Mutational analysis of a minibinder against a hydrolase

The target was a hydrolase, with the sequence: MIIAVDFDGTIVEHRYPSIGKEKFFAFETLRALQKDGHQLVLWTYRDGHLLEEAVEYCRSKGVEFYAVNSSYPNEELEPGQSRKIHADLFIDDRIVFGFPGWGEIYQSINPDASSHGAMDYQKQYERAQSKSLNGLWSRFLIWTGLKEK

The starting design was a 68-residue minibinder: SIMLSDGELNRLSSEFFRRYAGNEELLFRIARDFAAEALAEDPDVTPADVRAWLRDFRGNFDVWKALQ

Modelled complex:
Amino acid sequence: MIIAVDFDGTIVEHRYPSIGKEKFFAFETLRALQKDGHQLVLWTYRDGHLLEEAVEYCRSKGVEFYAVNSSYPNEELEPGQSRKIHADLFIDDRIVFGFPGWGEIYQSINPDASSHGAMDYQKQYERAQSKSLNGLWSRFLIWTGLKEK
Amino acid sequence: SIMLSDGELNRLSSEFFRRYAGNEELLFRIARDFAAEALAEDPDVTPADVRAWLRDFRGNFDVWKALQ
């Protein structure tokens, strides 16, 4: 698949114009998706130097995009051309049902996981009403005792 | 309650996965036991919260496995 991915608030914490800290399992998931044969497109509000910084930051983390703010490499927008890029799936923190964790994103895309491709609308509605996943992750990892080592 | 940084979450979750990767049944049972306890003991935790967390747990383990 061709997967369009936002940067601020999605891959990193939203600190625009600065680059925020990595979000939990963001780069790991993107690398796994590339290893599975998916093509990643960066689709971000950033432009100019700020965009170049974001692209290089991702490259330093092992993620090199197929295209950046375009449907394919070296695309030039023409007058009257649609500004929406062509992608099979969009990953962005600003969606109607709220951003799932990066693990849930991978499981939804991976054909060898539990579910095929599309998310169940009931699960999407439930997720939009759920608490932050990082709170439960923190409690879990403390509960296992691994932090004390 | 304590909030771990995203870096600490990554490091500790990867250590947990490494420790239990050889027994996936046990790995997922531990996650389900935690989810049941969190739901029973914290009135602010809902069934939807733990279902979403369990989906994220499985996904992150699958990501970790893919990168080994």
């Amino acid at each position: 698949m061709i997967i369009a991915v936002d940067f601020d608030g999605t891959i990193v914490e939203h600190r625009y114009p600065s680059i925020g800290k990595e979000k939990f399992f963001a780069f790991e998931t993107l690398r796994a998706l590339q290893k599975d044969g998916h093509q990643l497109v960066l689709w971000t509000y950033r432009d100019g130097h700020l965009l170049e910084e974001a692209v290089e930051y991702c490259r330093s983390k092992g993620v090199e995009f197929y295209a950046v703010n375009s449907s394919y490499p070296n695309e030039e927008l023409e007058p009257g051309q649609s500004r929406k890029i062509h992608a099979d799936l969009f990953i962005d923190d600003r969606i109607v049902f709220g951003f799932p964790g990066w693990g849930e994103i991978y499981q939804s895309i991976n054909p060898d996981a539990s579910s095929h491709g599309a998310m169940d609308y009931q699960k999407q509605y439930e997720r939009a009403q759920s608490k932050s996943l990082n709170g439960l992750w923190s409690r879990f990892l403390i509960w296992t005792g691994l932090k004390e080592k | 309650s304590i909030m771990l940084s995203d870096g600490e979450l990554n490091r500790l979750s990867s250590e947990f996965f490494r420790r239990y990767a050889g027994n996936e049944e046990l790995l997922f049972r531990i996650a389900r036991d935690f989810a049941a306890e969190a739901l029973a003991e914290d009135p602010d935790v809902t069934p939807a919260d733990v279902r979403a967390w369990l989906r994220d747990f499985r996904g992150n383990f699958d990501v970790w496995k893919a990168l080994q």

All structures and statements about binding here come from computation, not from experiment.

Trial 1. Glutamine in place of Ser1 left predicted affinity essentially unchanged. The serine, at the binder's N terminus, had no stable contact with the target, and the longer glutamine only grazed target Gly135 and Arg139. The starting design remained the parent, the best design so far, on which the next mutation was made.

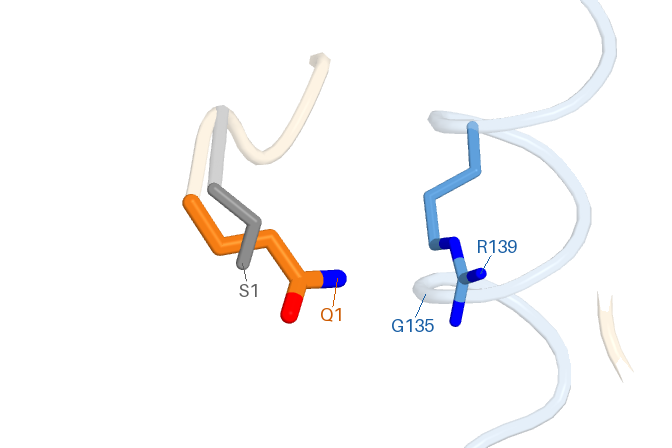
Glutamine in place of binder Ser1 near target Gly135 and Arg139, with the old side chain gray, the new one orange and target residues blue. Throughout, dashed lines are the polar contacts of just the one model drawn; the text follows the consensus of the predictions, so the two can differ.

Trial 2. With tyrosine in place of Leu67, predicted affinity decreased. At the end of binder helix 3, the leucine had rested against target Glu28, Arg31 and Ala32. Tyrosine hydrogen-bonded to Arg31 but lost Glu28, suggesting that a larger, flatter side chain fitted this helical surface less well. Leu67 was kept.

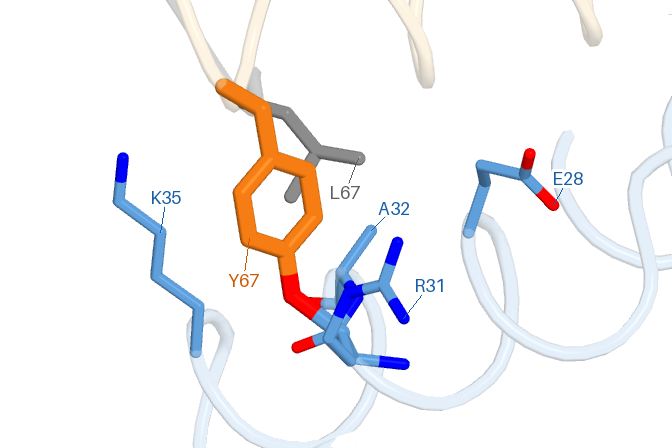
Tyrosine in place of Leu67, with target Glu28, Arg31, Ala32 and Lys35.

Trial 3. Glutamate in place of Ala52, in helix 3, decreased predicted affinity and was discarded. The alanine had made little contact. Glutamate reached target Arg127 and Leu133 and hydrogen-bonded to Ser130, but it lay near target Glu104, as binder Asp56 now did too. Repulsion among these carboxylates probably outweighed the new contacts.

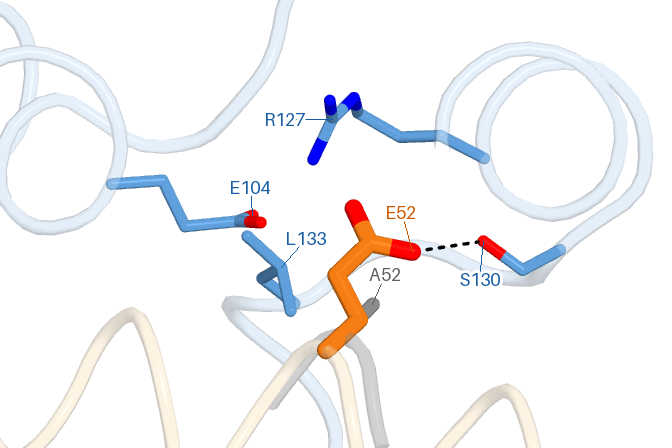
Glutamate in place of Ala52, with target Glu104, Arg127, Ser130 and Leu133.

Trial 4. Predicted affinity decreased with isoleucine in place of Leu9, so the parent stood. This helix 1 leucine lay against target Phe24, Asn134, Trp137 and Ser138, and isoleucine exchanged Ser138 for Leu141. Because the two residues are equal in size and similarly hydrophobic, the site appeared sensitive to shape.

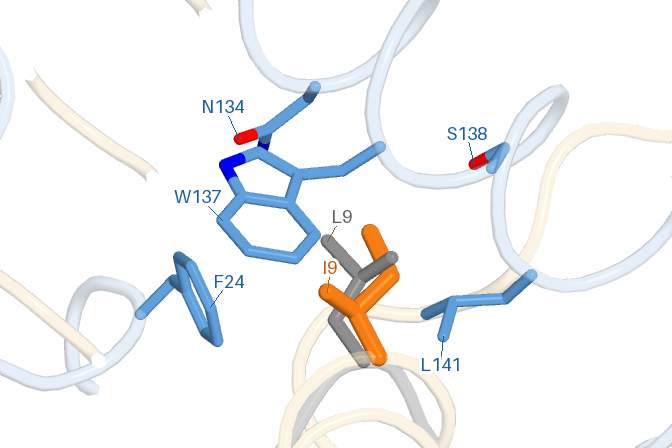
Isoleucine in place of Leu9, with target Phe24, Asn134, Trp137, Ser138 and Leu141.

Trial 5. Isoleucine in place of Leu12, in helix 1, increased predicted affinity, and this design became the parent. Both side chains contacted target Leu141, Leu146 and Lys147. Elsewhere, binder Phe17 met target Phe25, while binder Asp6 lost contacts with target Lys23, Phe24 and Asn134. These shifts did not clearly explain the gain.

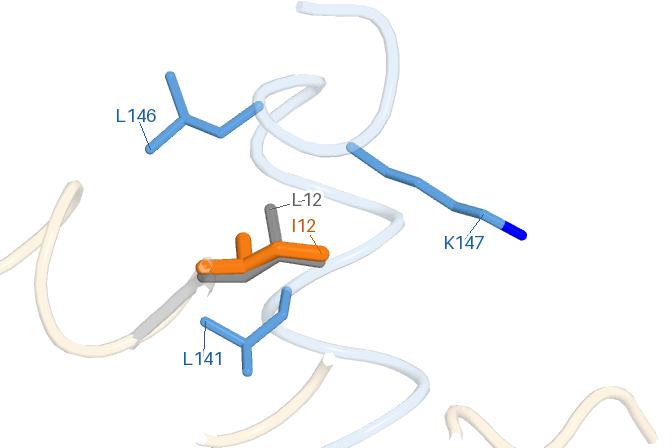
Isoleucine in place of Leu12, with target Leu141, Leu146 and Lys147.

Trial 6. Glutamine in place of Ser1, repeated on the new parent, made no appreciable difference to predicted affinity. Once more, a serine without lasting contacts gave way to a side chain that only brushed target Gly135 and Arg139. The mutation was not kept.

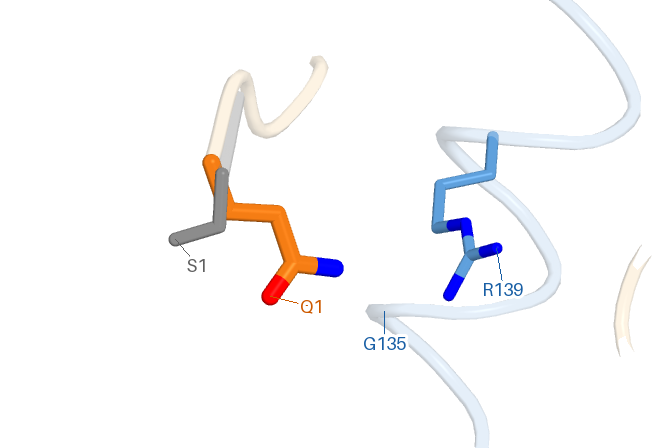
Glutamine in place of Ser1, with target Gly135 and Arg139.

Trial 7. With leucine in place of Ser13, predicted affinity held steady, and serine was retained. Leucine extended this helix 1 position's contacts from target Phe24 and Leu141 to Phe25 and Trp137 as well. However, binder Ile2 and Met3 lost their target contacts, which may have offset the added hydrophobic packing.

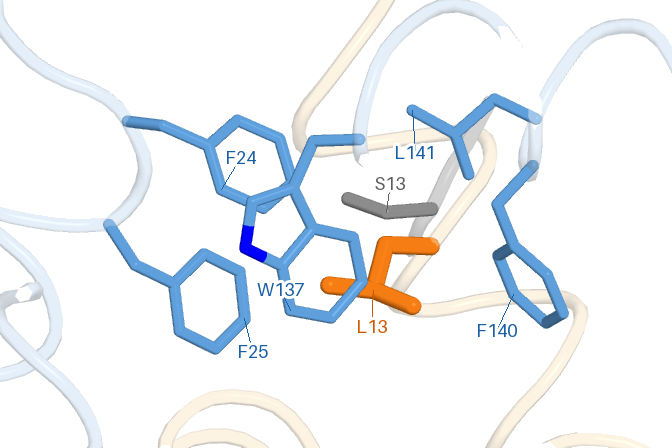
Leucine in place of Ser13, with target Phe24, Phe25, Trp137, Phe140 and Leu141.

Trial 8. Glutamine in place of Asp49 left predicted affinity about the same and was not adopted. Both residues only skimmed the target near Ser130 and Leu136, so the charge at this helix 3 position seemed to matter little.

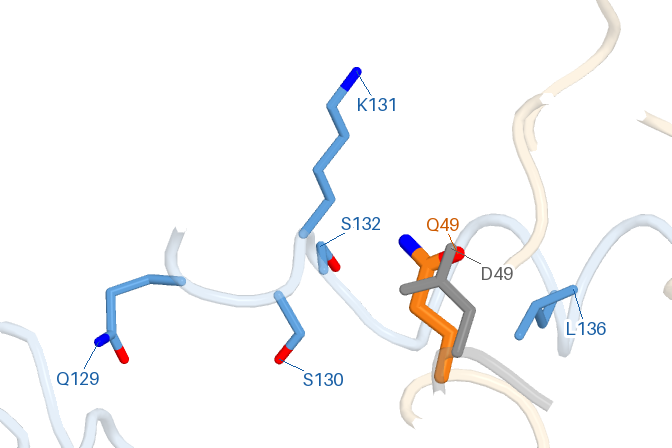
Glutamine in place of Asp49, with target Gln129, Ser130, Lys131, Ser132 and Leu136.

Trial 9. Leucine in place of Ser14 increased predicted affinity and was carried forward with Ile12. The helix 1 serine had no persistent partner, whereas leucine lay against target Phe25, plausibly burying more of its aromatic ring. Binder Asp6 also regained its contacts with target Lys23 and Phe24.

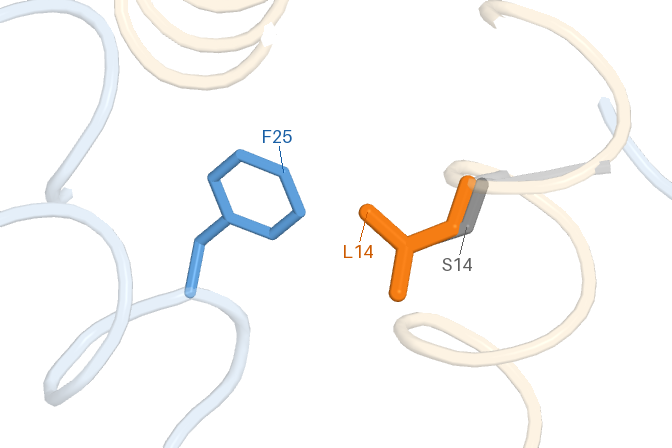
Leucine in place of Ser14, with target Phe25.

Trial 10. Alanine in place of Leu67 caused a large decrease in predicted affinity and was rejected. The contacts with target Glu28, Arg31 and Ala32 disappeared, leaving only a faint approach to Lys35. Together with the tyrosine result, this suggested that the end of helix 3 needed a medium-sized nonpolar side chain.

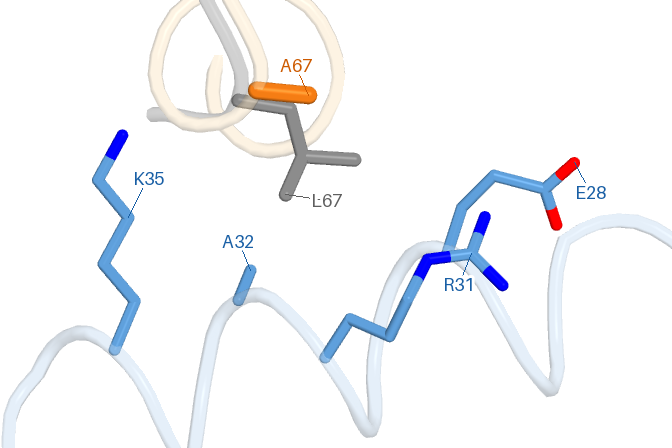
Alanine in place of Leu67, with target Glu28, Arg31, Ala32 and Lys35.

Trial 11. Predicted affinity was essentially unchanged with lysine in place of Glu37, in helix 2. The glutamate had only marginal contact with target Trp143 in this comparison, while lysine lay against it. The charge reversal was tolerated, perhaps because that neighbor is uncharged, and the parent stood.

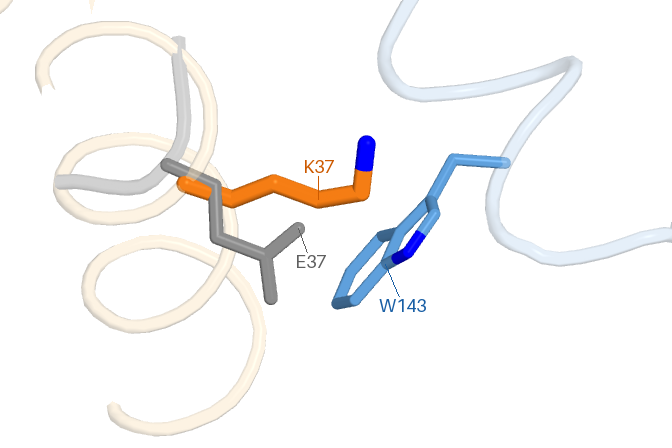
Lysine in place of Glu37, with target Trp143.

Trial 12. With lysine in place of Trp53, predicted affinity decreased sharply. From helix 3, the tryptophan had spanned target Leu133, Leu136, Trp137 and Phe140, but lysine reached only Leu133 and Trp137. A slender, charged side chain probably could not replace the broad indole ring on this hydrophobic patch. Trp53 was kept.

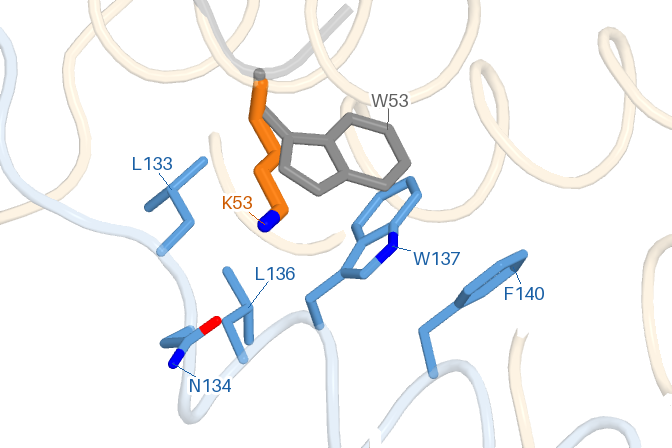
Lysine in place of Trp53, with target Leu133, Asn134, Leu136, Trp137 and Phe140.

Trial 13. Asparagine in place of Asp6, in helix 1, neither increased nor decreased predicted affinity appreciably. It replaced a like-charge approach to target Glu13 with a hydrogen bond and also bonded to the Glu22 backbone. It gave up the aspartate's contacts with target Lys23, Phe24 and Asn134, so gains and losses may have balanced. Asp6 stayed.

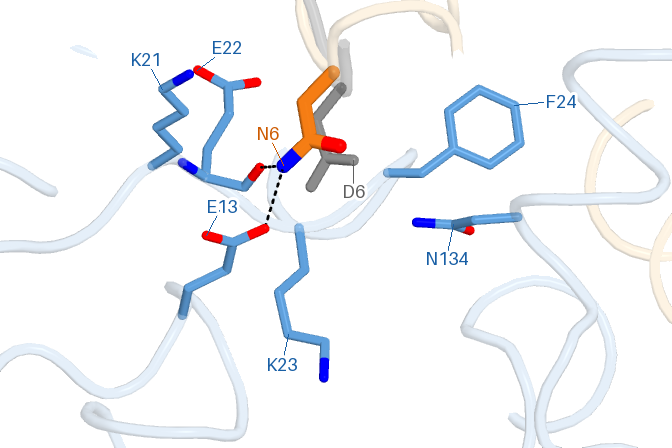
Asparagine in place of Asp6, with target Glu13, Lys21, Glu22, Lys23, Phe24 and Asn134.

Trial 14. Arginine in place of Asp62, in helix 3, increased predicted affinity and joined Ile12 and Leu14 in the parent. The aspartate had contacted only target Tyr106. Arginine kept that contact, reached Asp112 and hydrogen-bonded to Gln107 and the Asn110 backbone. Binder Arg58 also formed a salt bridge with target Asp112, while binder Arg55 traded its salt bridge with target Glu104 for contacts with Gln107 and Ser108. A long, cationic hydrogen-bond donor appeared to suit this polar, acidic edge.

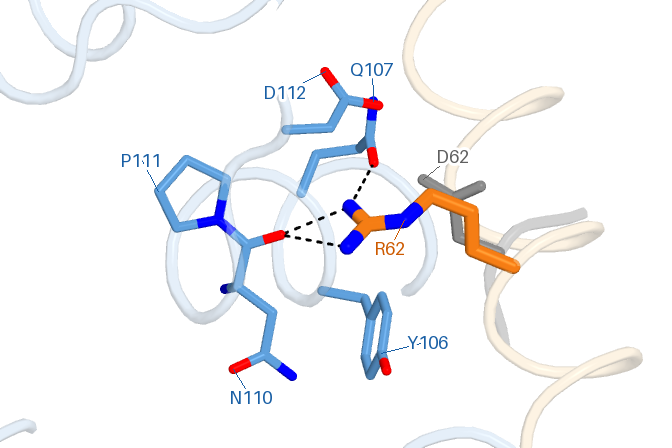
Arginine in place of Asp62, with target Tyr106, Gln107, Asn110, Pro111 and Asp112.

Trial 15. With tyrosine in place of Arg62, predicted affinity decreased, and arginine was retained. The ring contacted target Tyr106, but this position's links to Gln107, Asn110 and Asp112 were lost. Binder Arg55 returned to target Glu104, which apparently did not compensate.

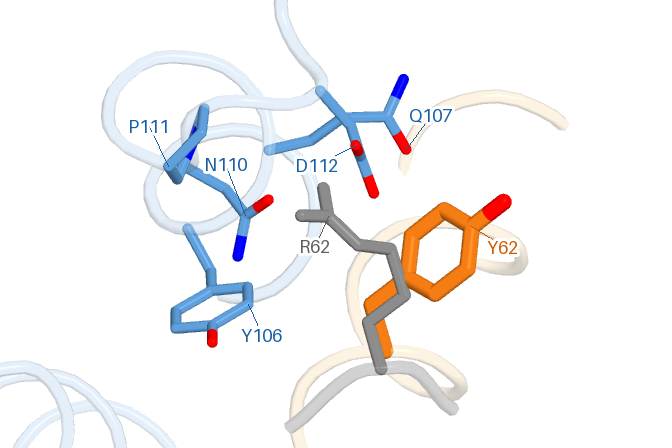
Tyrosine in place of Arg62, with target Tyr106, Gln107, Asn110, Pro111 and Asp112.

Trial 16. Tryptophan in place of Leu9 decreased predicted affinity and was discarded. It kept all the leucine's partners and added target Leu141. However, binder Met3 lost target Asn134 and Gly135, and binder Leu4 lost its backbone hydrogen bond to target Ser138. The bulky ring may have displaced the N-terminal loop; as with isoleucine, hydrophobicity alone seemed insufficient.

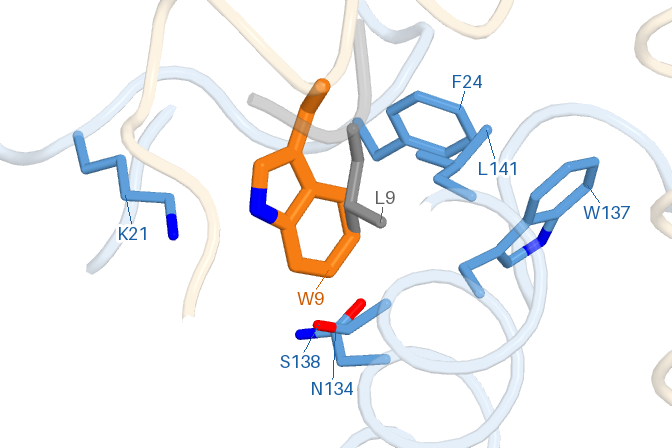
Tryptophan in place of Leu9, with target Lys21, Phe24, Asn134, Trp137, Ser138 and Leu141.

Trial 17. Predicted affinity decreased with phenylalanine in place of Arg62, leaving the parent as it was. Like aspartate and tyrosine, phenylalanine contacted only target Tyr106. This supported the inference that arginine's advantage came from its polar reach to Gln107, Asn110 and Asp112.

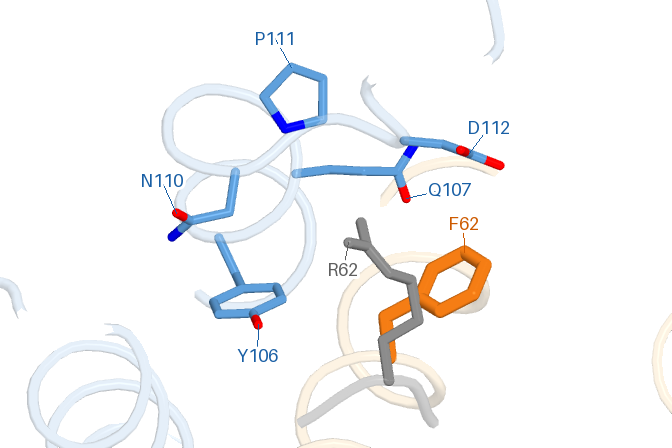
Phenylalanine in place of Arg62, with target Tyr106, Gln107, Asn110, Pro111 and Asp112.

Trial 18. Lysine in place of Phe34, in helix 2, had little effect on predicted affinity and was not kept. It preserved contact with target Phe140 and Trp143 but lost Leu136 and Arg139. Neighboring binder residues may have compensated: Val45 met Leu136, Ala38 met Arg139, and Glu41 took over the salt bridge to Arg139 from Asp42.

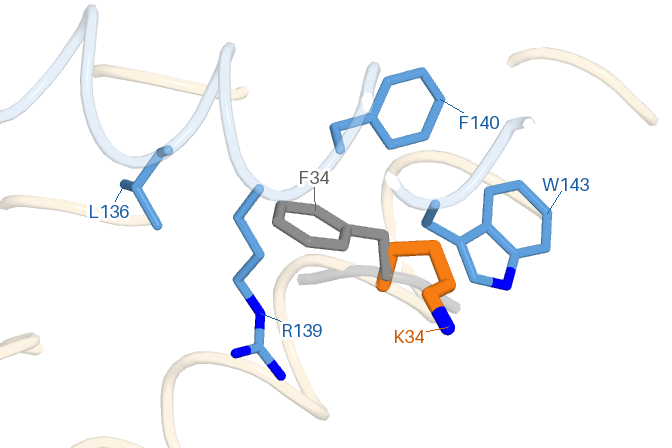
Lysine in place of Phe34, with target Leu136, Arg139, Phe140 and Trp143.

Trial 19. With alanine in place of Ile12, predicted affinity stayed about level, and isoleucine remained. Alanine touched target Leu141 but no longer reached Leu146 or Lys147. Those contacts thus appeared dispensable, making tighter packing an unlikely explanation for isoleucine's earlier advantage over leucine.

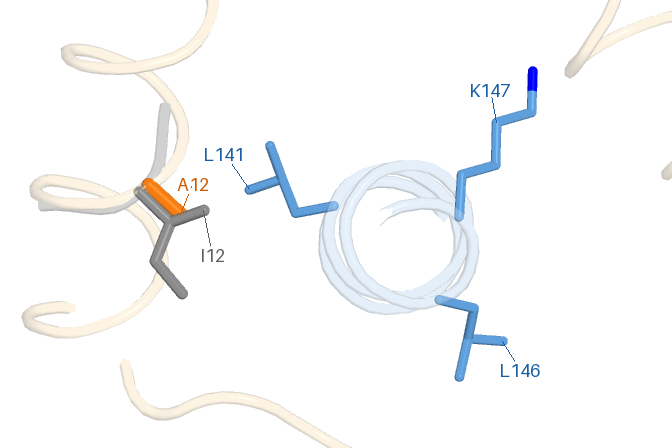
Alanine in place of Ile12, with target Leu141, Leu146 and Lys147.

The best design was that of trial 14, carrying Ile12, Leu14 and Arg62. Its modelled interface was confident, and its predicted affinity was far higher than that of the starting design.

Its sequence was: SIMLSDGELNRISLEFFRRYAGNEELLFRIARDFAAEALAEDPDVTPADVRAWLRDFRGNFRVWKALQ

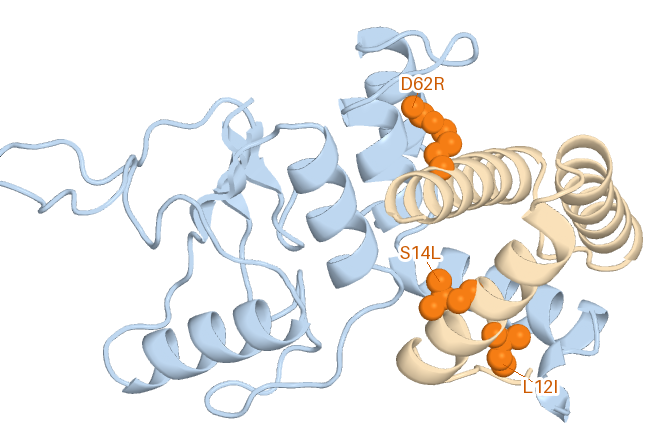
The final complex, with the target pale blue, the binder pale orange and side chains that differ from the start as orange spheres.

The predictions favored a binder that covered the target's hydrophobic helical face, from Leu133 to Leu146, and the adjoining Phe24 and Phe25. A large aromatic side chain at binder position 53 and leucine at 67, against target Glu28, Arg31 and Ala32, appeared most important among the positions tested. Leucine was also preferred at 9, where shape seemed to matter, and at 14, beside target Phe25. At the polar edge near target Gln107 and Asp112, arginine was favored at 62. Binder Phe16, Ile30, Phe57 and Val63 added nonpolar contacts and Asp56 and Asn60 added hydrogen bonds, but none was tested.

Binder positions 1, 6, 13, 34, 37 and 49 tolerated the substitutions tried, and position 12 did about as well with alanine as with isoleucine, which outperformed leucine. The predictions disfavored lysine at 53, alanine or tyrosine at 67, isoleucine or tryptophan at 9, aspartate or an aromatic ring at 62, and an added negative charge at 52, next to target Glu104.